The target was an RNase H type-1 domain-containing protein from Eubacteriales, and the sequence used may represent a single domain of it. The site covered a stretch of β-strands and the helices and loops beside them, mixing charged side chains with aromatic and aliphatic patches.

Target sequence: MQDVNIYIETSFHGPARKDGEYLYLLECIRNGAPATREGRGAMERATENQLALTALAEALGRLNCPCELRIYTTCQHIINAMQNRWARQWQKNEWRNAKGTPVKNADLWEKILQELDPHRYLFTDEHHEYRQWMQSEFRKGKIT

Starting minibinder, 78 residues: SSELTPEQQEEFNRLIRLLNRGEITGDDFVDALKALMSVDQLIRQAKTYIGEKVVVKLLSRALRELGVDYDGWNVIKD

Predicted starting complex, target first:
């Protein structure tokens, strides 16, 4: 399996719903140097969770073979849902929470779990070398 | 020749400083690189640059936009 890093950044954090952006970077080290591909998007009236989940689904959708993934995000919803196996429990429970109501963003989560299935993966909220640059890309207002 | 002139080297260094300060975007940096350097010069810089990973990334992207598959990474759908 090829080792691939995925870096996800969003233009804002916290519980607000507002216009926002996401940026993702796919990285593999080839011959001692980074090979990278990127993608970005904008969403109106989105939460941080929606931005991060959308970026993750798009990044995973670009992979054409099973990989060993290290996935960087500061979105604690994603970190907790994967590390504590909440997403897999939601999947088992037909995408409903304990009250029987639909889990928020269930469609995105289902797509993400399907996209993850052929890979081995680790989710982390550790610092990474691209974060400052990726965040600076949002401040220039390049949404169109 | 694939080496940068002193004037090209000064401009490359200036563009890196602007990028690091967040004063230009990656898109602007890539467009400026394509205007500043020939393909052979870009290839040489991609092989020899040992600074920030972001600069290495954007050199490779500039080459890709010019039709050169510098890194040969085939795990990605285009």

All structures were predicted, and every reported effect rested on a computed assessment of the interface rather than a measurement.

The starting binder met the target mainly through helix 4 and its C-terminal loop. On the helix, K53 paired with target E27, V54 lay against target Y130 and W133, and K57 and R61 formed salt bridges with target E38. Loop residues D71 to K77 ran across the target strands around R37 and reached target R62 and N64. This design was the initial running best.

Round 1 combined D28→N and K77→I, after which the binder was predicted to grip the target far more loosely than the running best. D28, in helix 2, had only grazed target K142, whereas K77 had hydrogen-bonded to the backbone of target G61 and R62. The variant could not be placed reliably, and the cost could not be assigned to either edit alone.

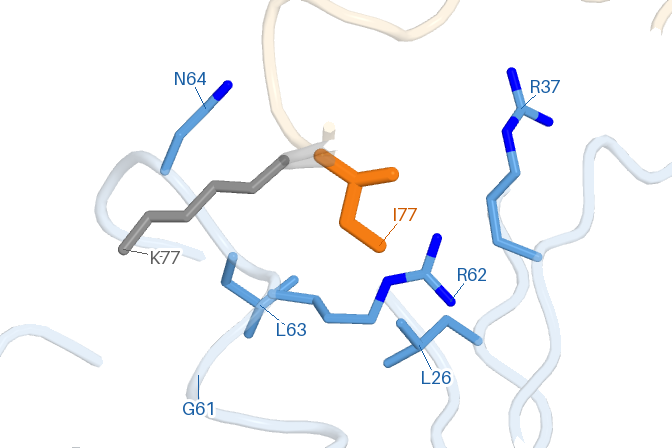
K77→I overlaid on the earlier pose, with the old side chain in gray, the new one in orange and target residues, including G61, R62 and N64, in blue. In every panel, a dashed line is a polar contact in that particular model; the text counts only contacts that most of the models share.

In round 2, K77→W lowered predicted affinity. The tryptophan gave up the lysine's bonds to target G61 and R62 and settled on target L26 to C28 and A35 to R37, the surface that binder W73 had covered. The pose shifted, and W73 lost its contacts with target Q2 and V4. A second large ring probably competed for that surface and pulled the loop out of register.

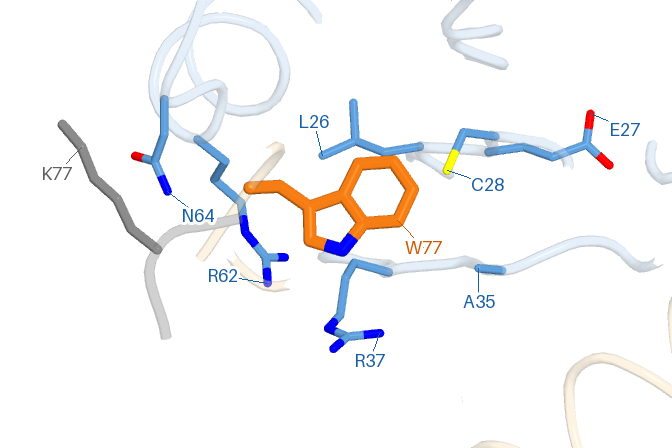
K77→W near target L26, C28, A35 and R37, with the old binder overlaid on the new pose.

The K57→N variant of round 3 was modelled as a weaker binder than the running best. Lysine had stretched across target L25, T36 and W133 while pairing with E38, but asparagine made only a hydrogen bond to T36. Although binder R64 gained a salt bridge to target E38, this apparently did not compensate for a side chain too short to span W133 and E38.

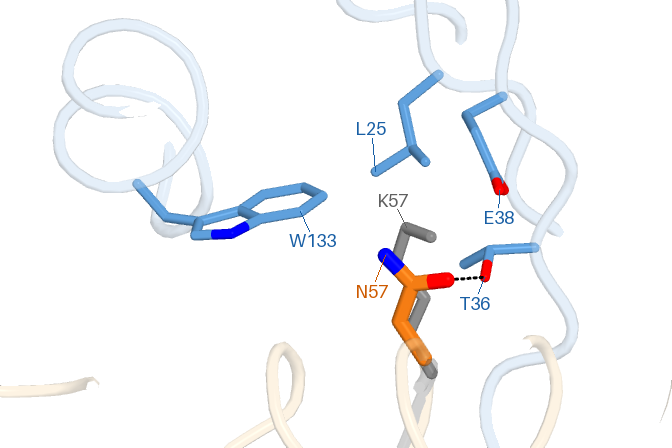
K57→N with target L25, T36, E38 and W133.

As a result of K57→E and R61→L in round 4, predicted affinity fell sharply. Both helix 4 residues had formed salt bridges with target E38, and no dependable pose emerged for the variant. Removing two positive charges and placing an acid near E38 plausibly turned attraction into repulsion.

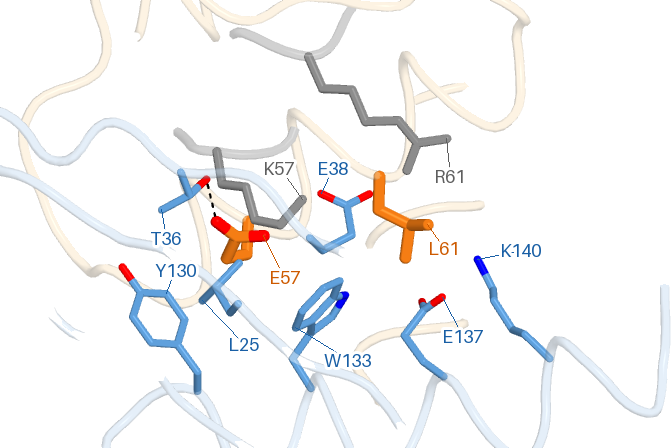
K57→E and R61→L with target T36, E38, W133 and E137.

Once K53→M and V56→R were made in round 5, the binder was expected to hold the target far more loosely. Methionine could not reproduce the salt bridge from K53 to target E27, and arginine put a long, charged chain where V56 had rested on target P34. Either could have mattered, since the complex was too uncertain to show new contacts.

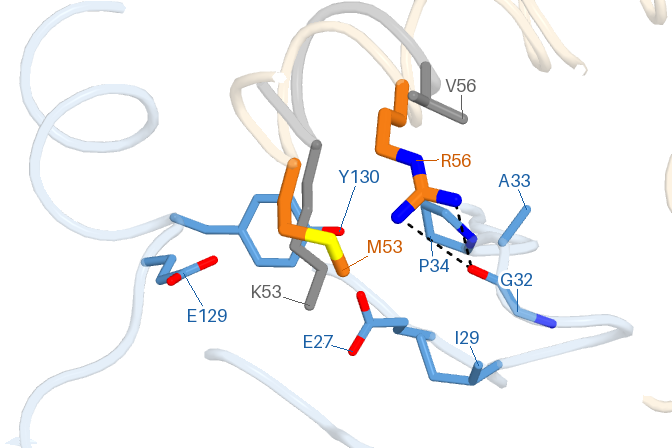
K53→M and V56→R with target E27, P34, E129 and Y130.

In round 6, W73→R reduced computed affinity. The loop tryptophan had hydrogen-bonded to target Q2 and covered a broad strand patch including C28, A35 and R37. Arginine left this patch, making only a backbone hydrogen bond to target N64, and binder D71 lost its salt bridge to target R37. A positive charge was probably unwelcome near target R30 and R37.

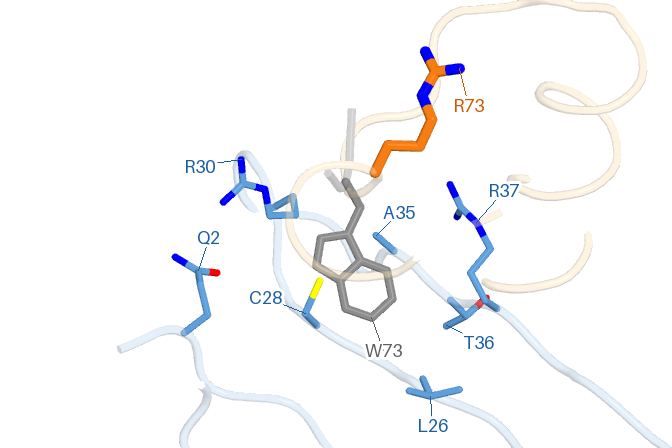
W73→R with target Q2, C28, R30, A35 and R37.

Round 7 paired V54→R with D71→S and gave a much weaker predicted binder, with no reliable placement. One edit put a charge where valine had met the rings of target Y130 and W133, and the other removed the carboxylate paired with target R37. Helix and loop may both have been disturbed, but their shares were not separated.

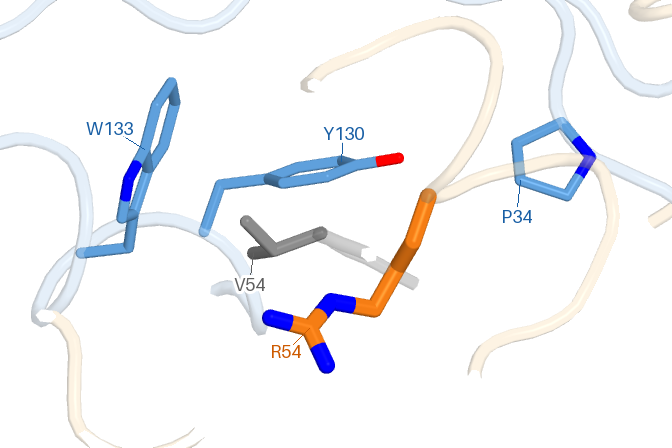
V54→R overlaid on the earlier pose, with target P34, Y130 and W133.

Following G22→N and V56→D in round 8, modelled affinity decreased. Loop position 22 exchanged a backbone hydrogen bond to target K140 for contact with target S136, while D56 stayed against target P34. Binder W73 also lost touch with target Q2 and R30. The loss of glycine's flexibility or the placement of an acid against a nonpolar proline could each have contributed.

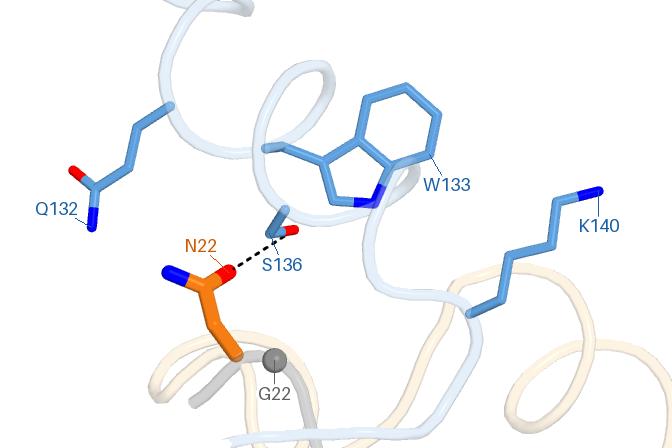
G22→N with target Q132, W133, S136 and K140.

With K53→Y in round 9, the predicted grip was far looser than that of the running best. Lysine had paired with target E27 while lying along P34, E129 and Y130, and the tyrosine variant had no trustworthy pose. This single edit suggested that the acidic surroundings suited a slender, positive side chain much better than a neutral ring.

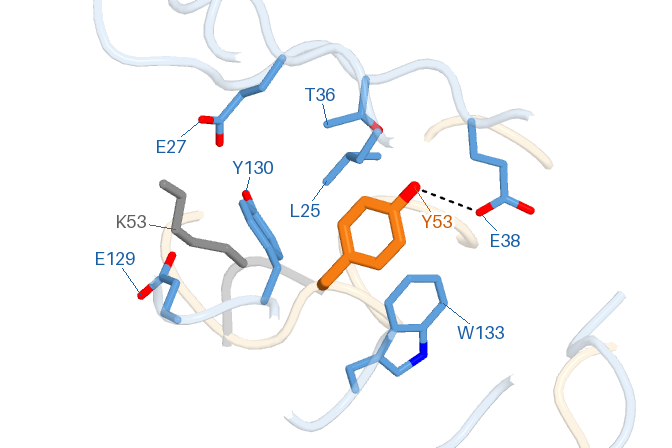
K53→Y with target E27, E129, Y130 and W133.

In round 10, I76→W lowered expected affinity. The loop isoleucine had sat against target L26, R37 and R62. Tryptophan left R62 and spread over the strands, while binder W73 lost contact with target Q2, V4 and L26. As in round 2, an added ring seemed to crowd the loop, and a new salt bridge from binder D78 to target R37 did not offset the loss.

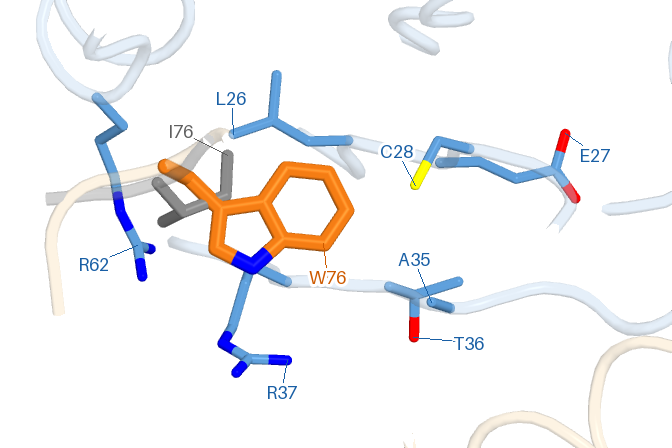
I76→W with target L26, C28, A35, R37 and R62.

The round 11 variant, carrying G26→H and V75→T, was computed to be a far weaker binder. G26, in helix 2, had made a backbone hydrogen bond to target E137. V75 had touched target Q2 and C65 while bonding to the backbone of N64. Added bulk at the first position or added polarity at the second might have been responsible, but there was no credible pose to distinguish them.

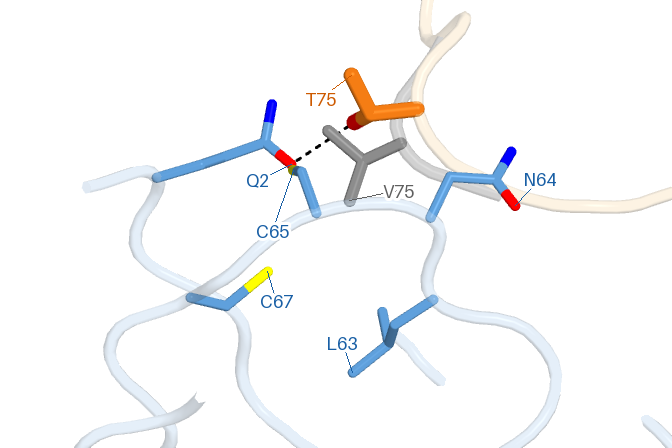
V75→T with target Q2, N64, C65 and C67.

After R64→W and D71→V in round 12, predicted affinity dropped steeply. Both original residues had contacted target R37, binder R64 as a nearby like charge and D71 as a salt-bridge partner. The variant could not be positioned with confidence. Any relief of repulsion was presumably outweighed by the lost ion pair, the bulky ring or both. The starting design remained the running best.

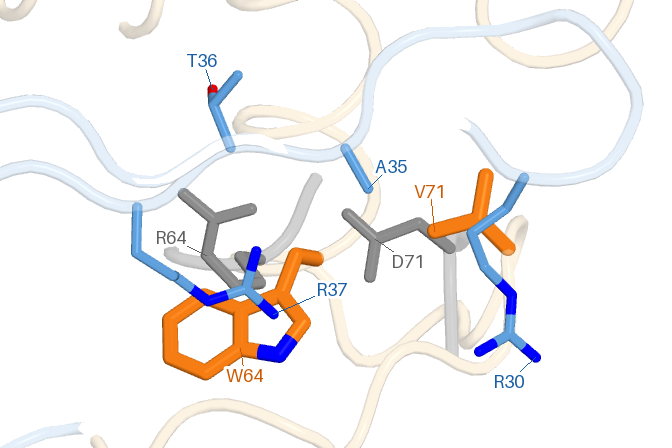
R64→W and D71→V with target R30, A35, T36 and R37.

Once W73→Q was made in round 13, the binder was predicted to grip the target far more tightly. Glutamine kept only target C28, A35 and R37 from the tryptophan's broad footprint. Binder D78 gained a salt bridge to target R37, while D71 lost its backbone bond to target R30 and I76 lost contact with target R62. The contacts alone did not explain so large a gain, though a smaller, neutral polar side chain may have let the loop settle with less strain. The edit was carried forward.

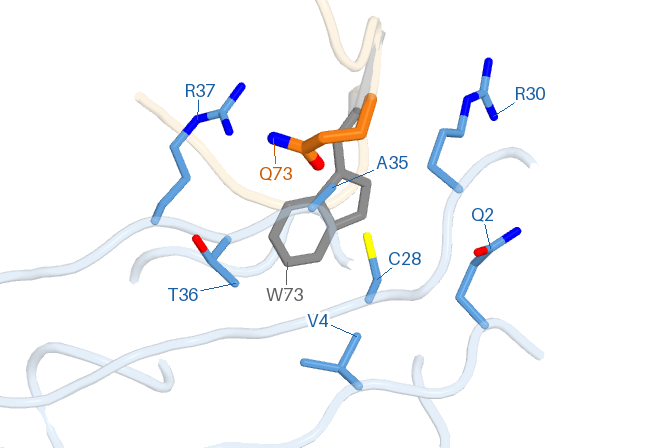
W73→Q with target Q2, C28, R30, A35 and R37.

In round 14, Q73→E greatly lowered predicted affinity relative to the new running best. Glutamate retained the contacts with target C28, A35 and R37 and even added a salt bridge to R30, so the contacts did not account for the result. One possibility was that partly burying a charge cost more than the ion pair returned. Q73 was retained.

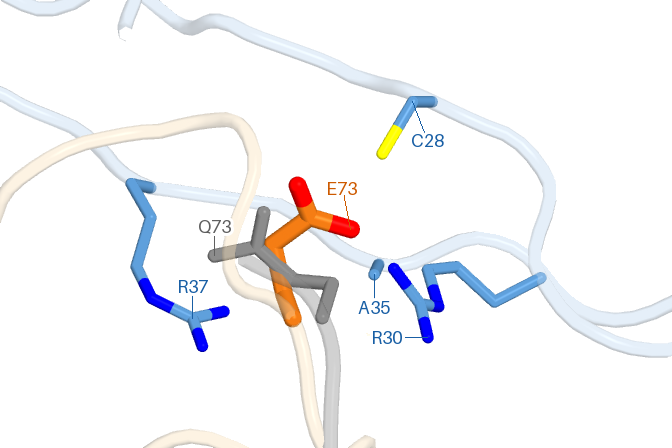
Q73→E with target C28, R30, A35 and R37.

Round 15 combined T48→I and I50→R, giving a stronger predicted binder than the running best. Position 48, in helix 3, made no persistent target contact before or after. Loop position 50 had made none either, and the arginine only brushed target A33 and P34. The benefit may have been indirect and could not be credited to one edit, and both were carried forward.

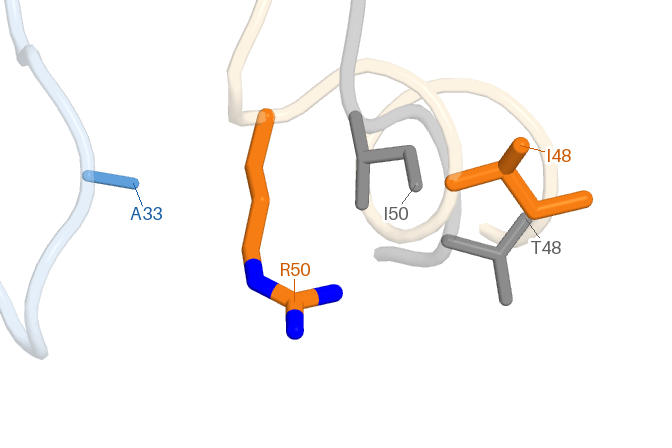
T48→I and I50→R with target A33, with the old binder overlaid on the new pose.

As a result of K57→H in round 16, computed affinity increased. Histidine preserved the lysine's packing against target L25, T36 and W133, and replaced the E38 salt bridge with packing on E38 and hydrogen bonds to both T36 and E38. Binder R50 also settled against target A33. The imidazole appeared to suit a spot that offered an aromatic surface next to polar partners, and the variant became the running best.

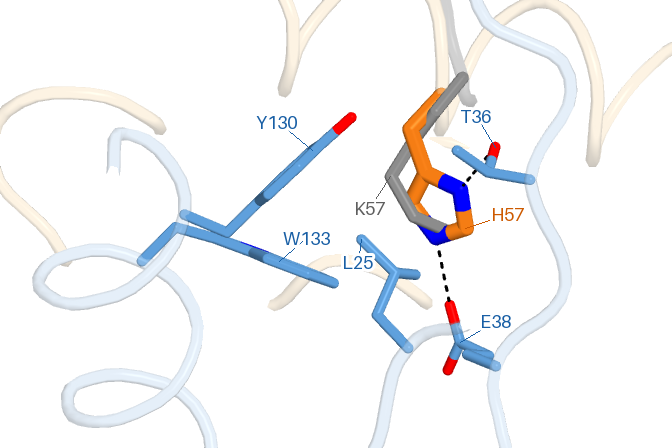
K57→H with target L25, T36, E38 and W133.

With H57→Y in round 17, the binder was expected to hold the target about as tightly as the running best. Tyrosine lost the contact with target L25 and the hydrogen bond to T36, but still lay against T36 and W133 and bonded to E38. A ring with a hydrogen-bond donor therefore seemed sufficient here. H57 stayed in place.

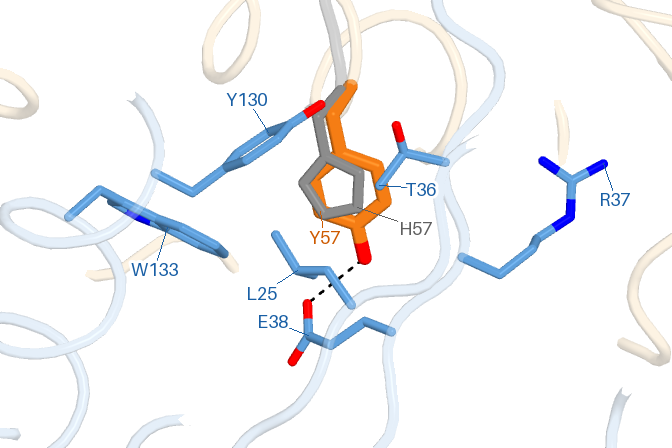
H57→Y with target L25, T36, E38 and W133.

The best design overall carried T48→I, I50→R, K57→H and W73→Q. It was predicted to bind far more strongly than the start, with a confidently modelled interface.

Final sequence: SSELTPEQQEEFNRLIRLLNRGEITGDDFVDALKALMSVDQLIRQAKIYRGEKVVVHLLSRALRELGVDYDGQNVIKD

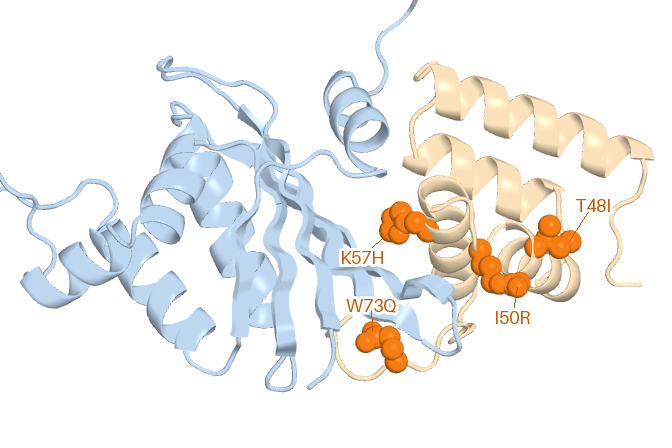
The whole final complex, with the target in pale blue, the binder in pale orange and the side chains that differ from the start as orange spheres.

Taken together, the predictions favored a binder anchored by both helix 4 and the C-terminal loop. On the helix, they favored lysine at 53 beside target E27, and a hydrogen-bonding ring at 57, histidine or tyrosine, that reached both target W133 and E38. The best design also kept small hydrophobic residues at 54 and 56 and a positive partner for target E38 at 61, although these were tested only in paired edits.

In the loop, the predictions favored neutral glutamine at 73 against target C28, A35 and R37, isoleucine at 76, and lysine at 77 beside target G61 and R62. Paired edits gave weaker support for an acid at 71 facing target R37 and for valine at 75. The choices they disfavored were tryptophan at 73, 76 or 77, a charge of either sign at 73, tyrosine at 53, and a side chain at 57 too short to span its site.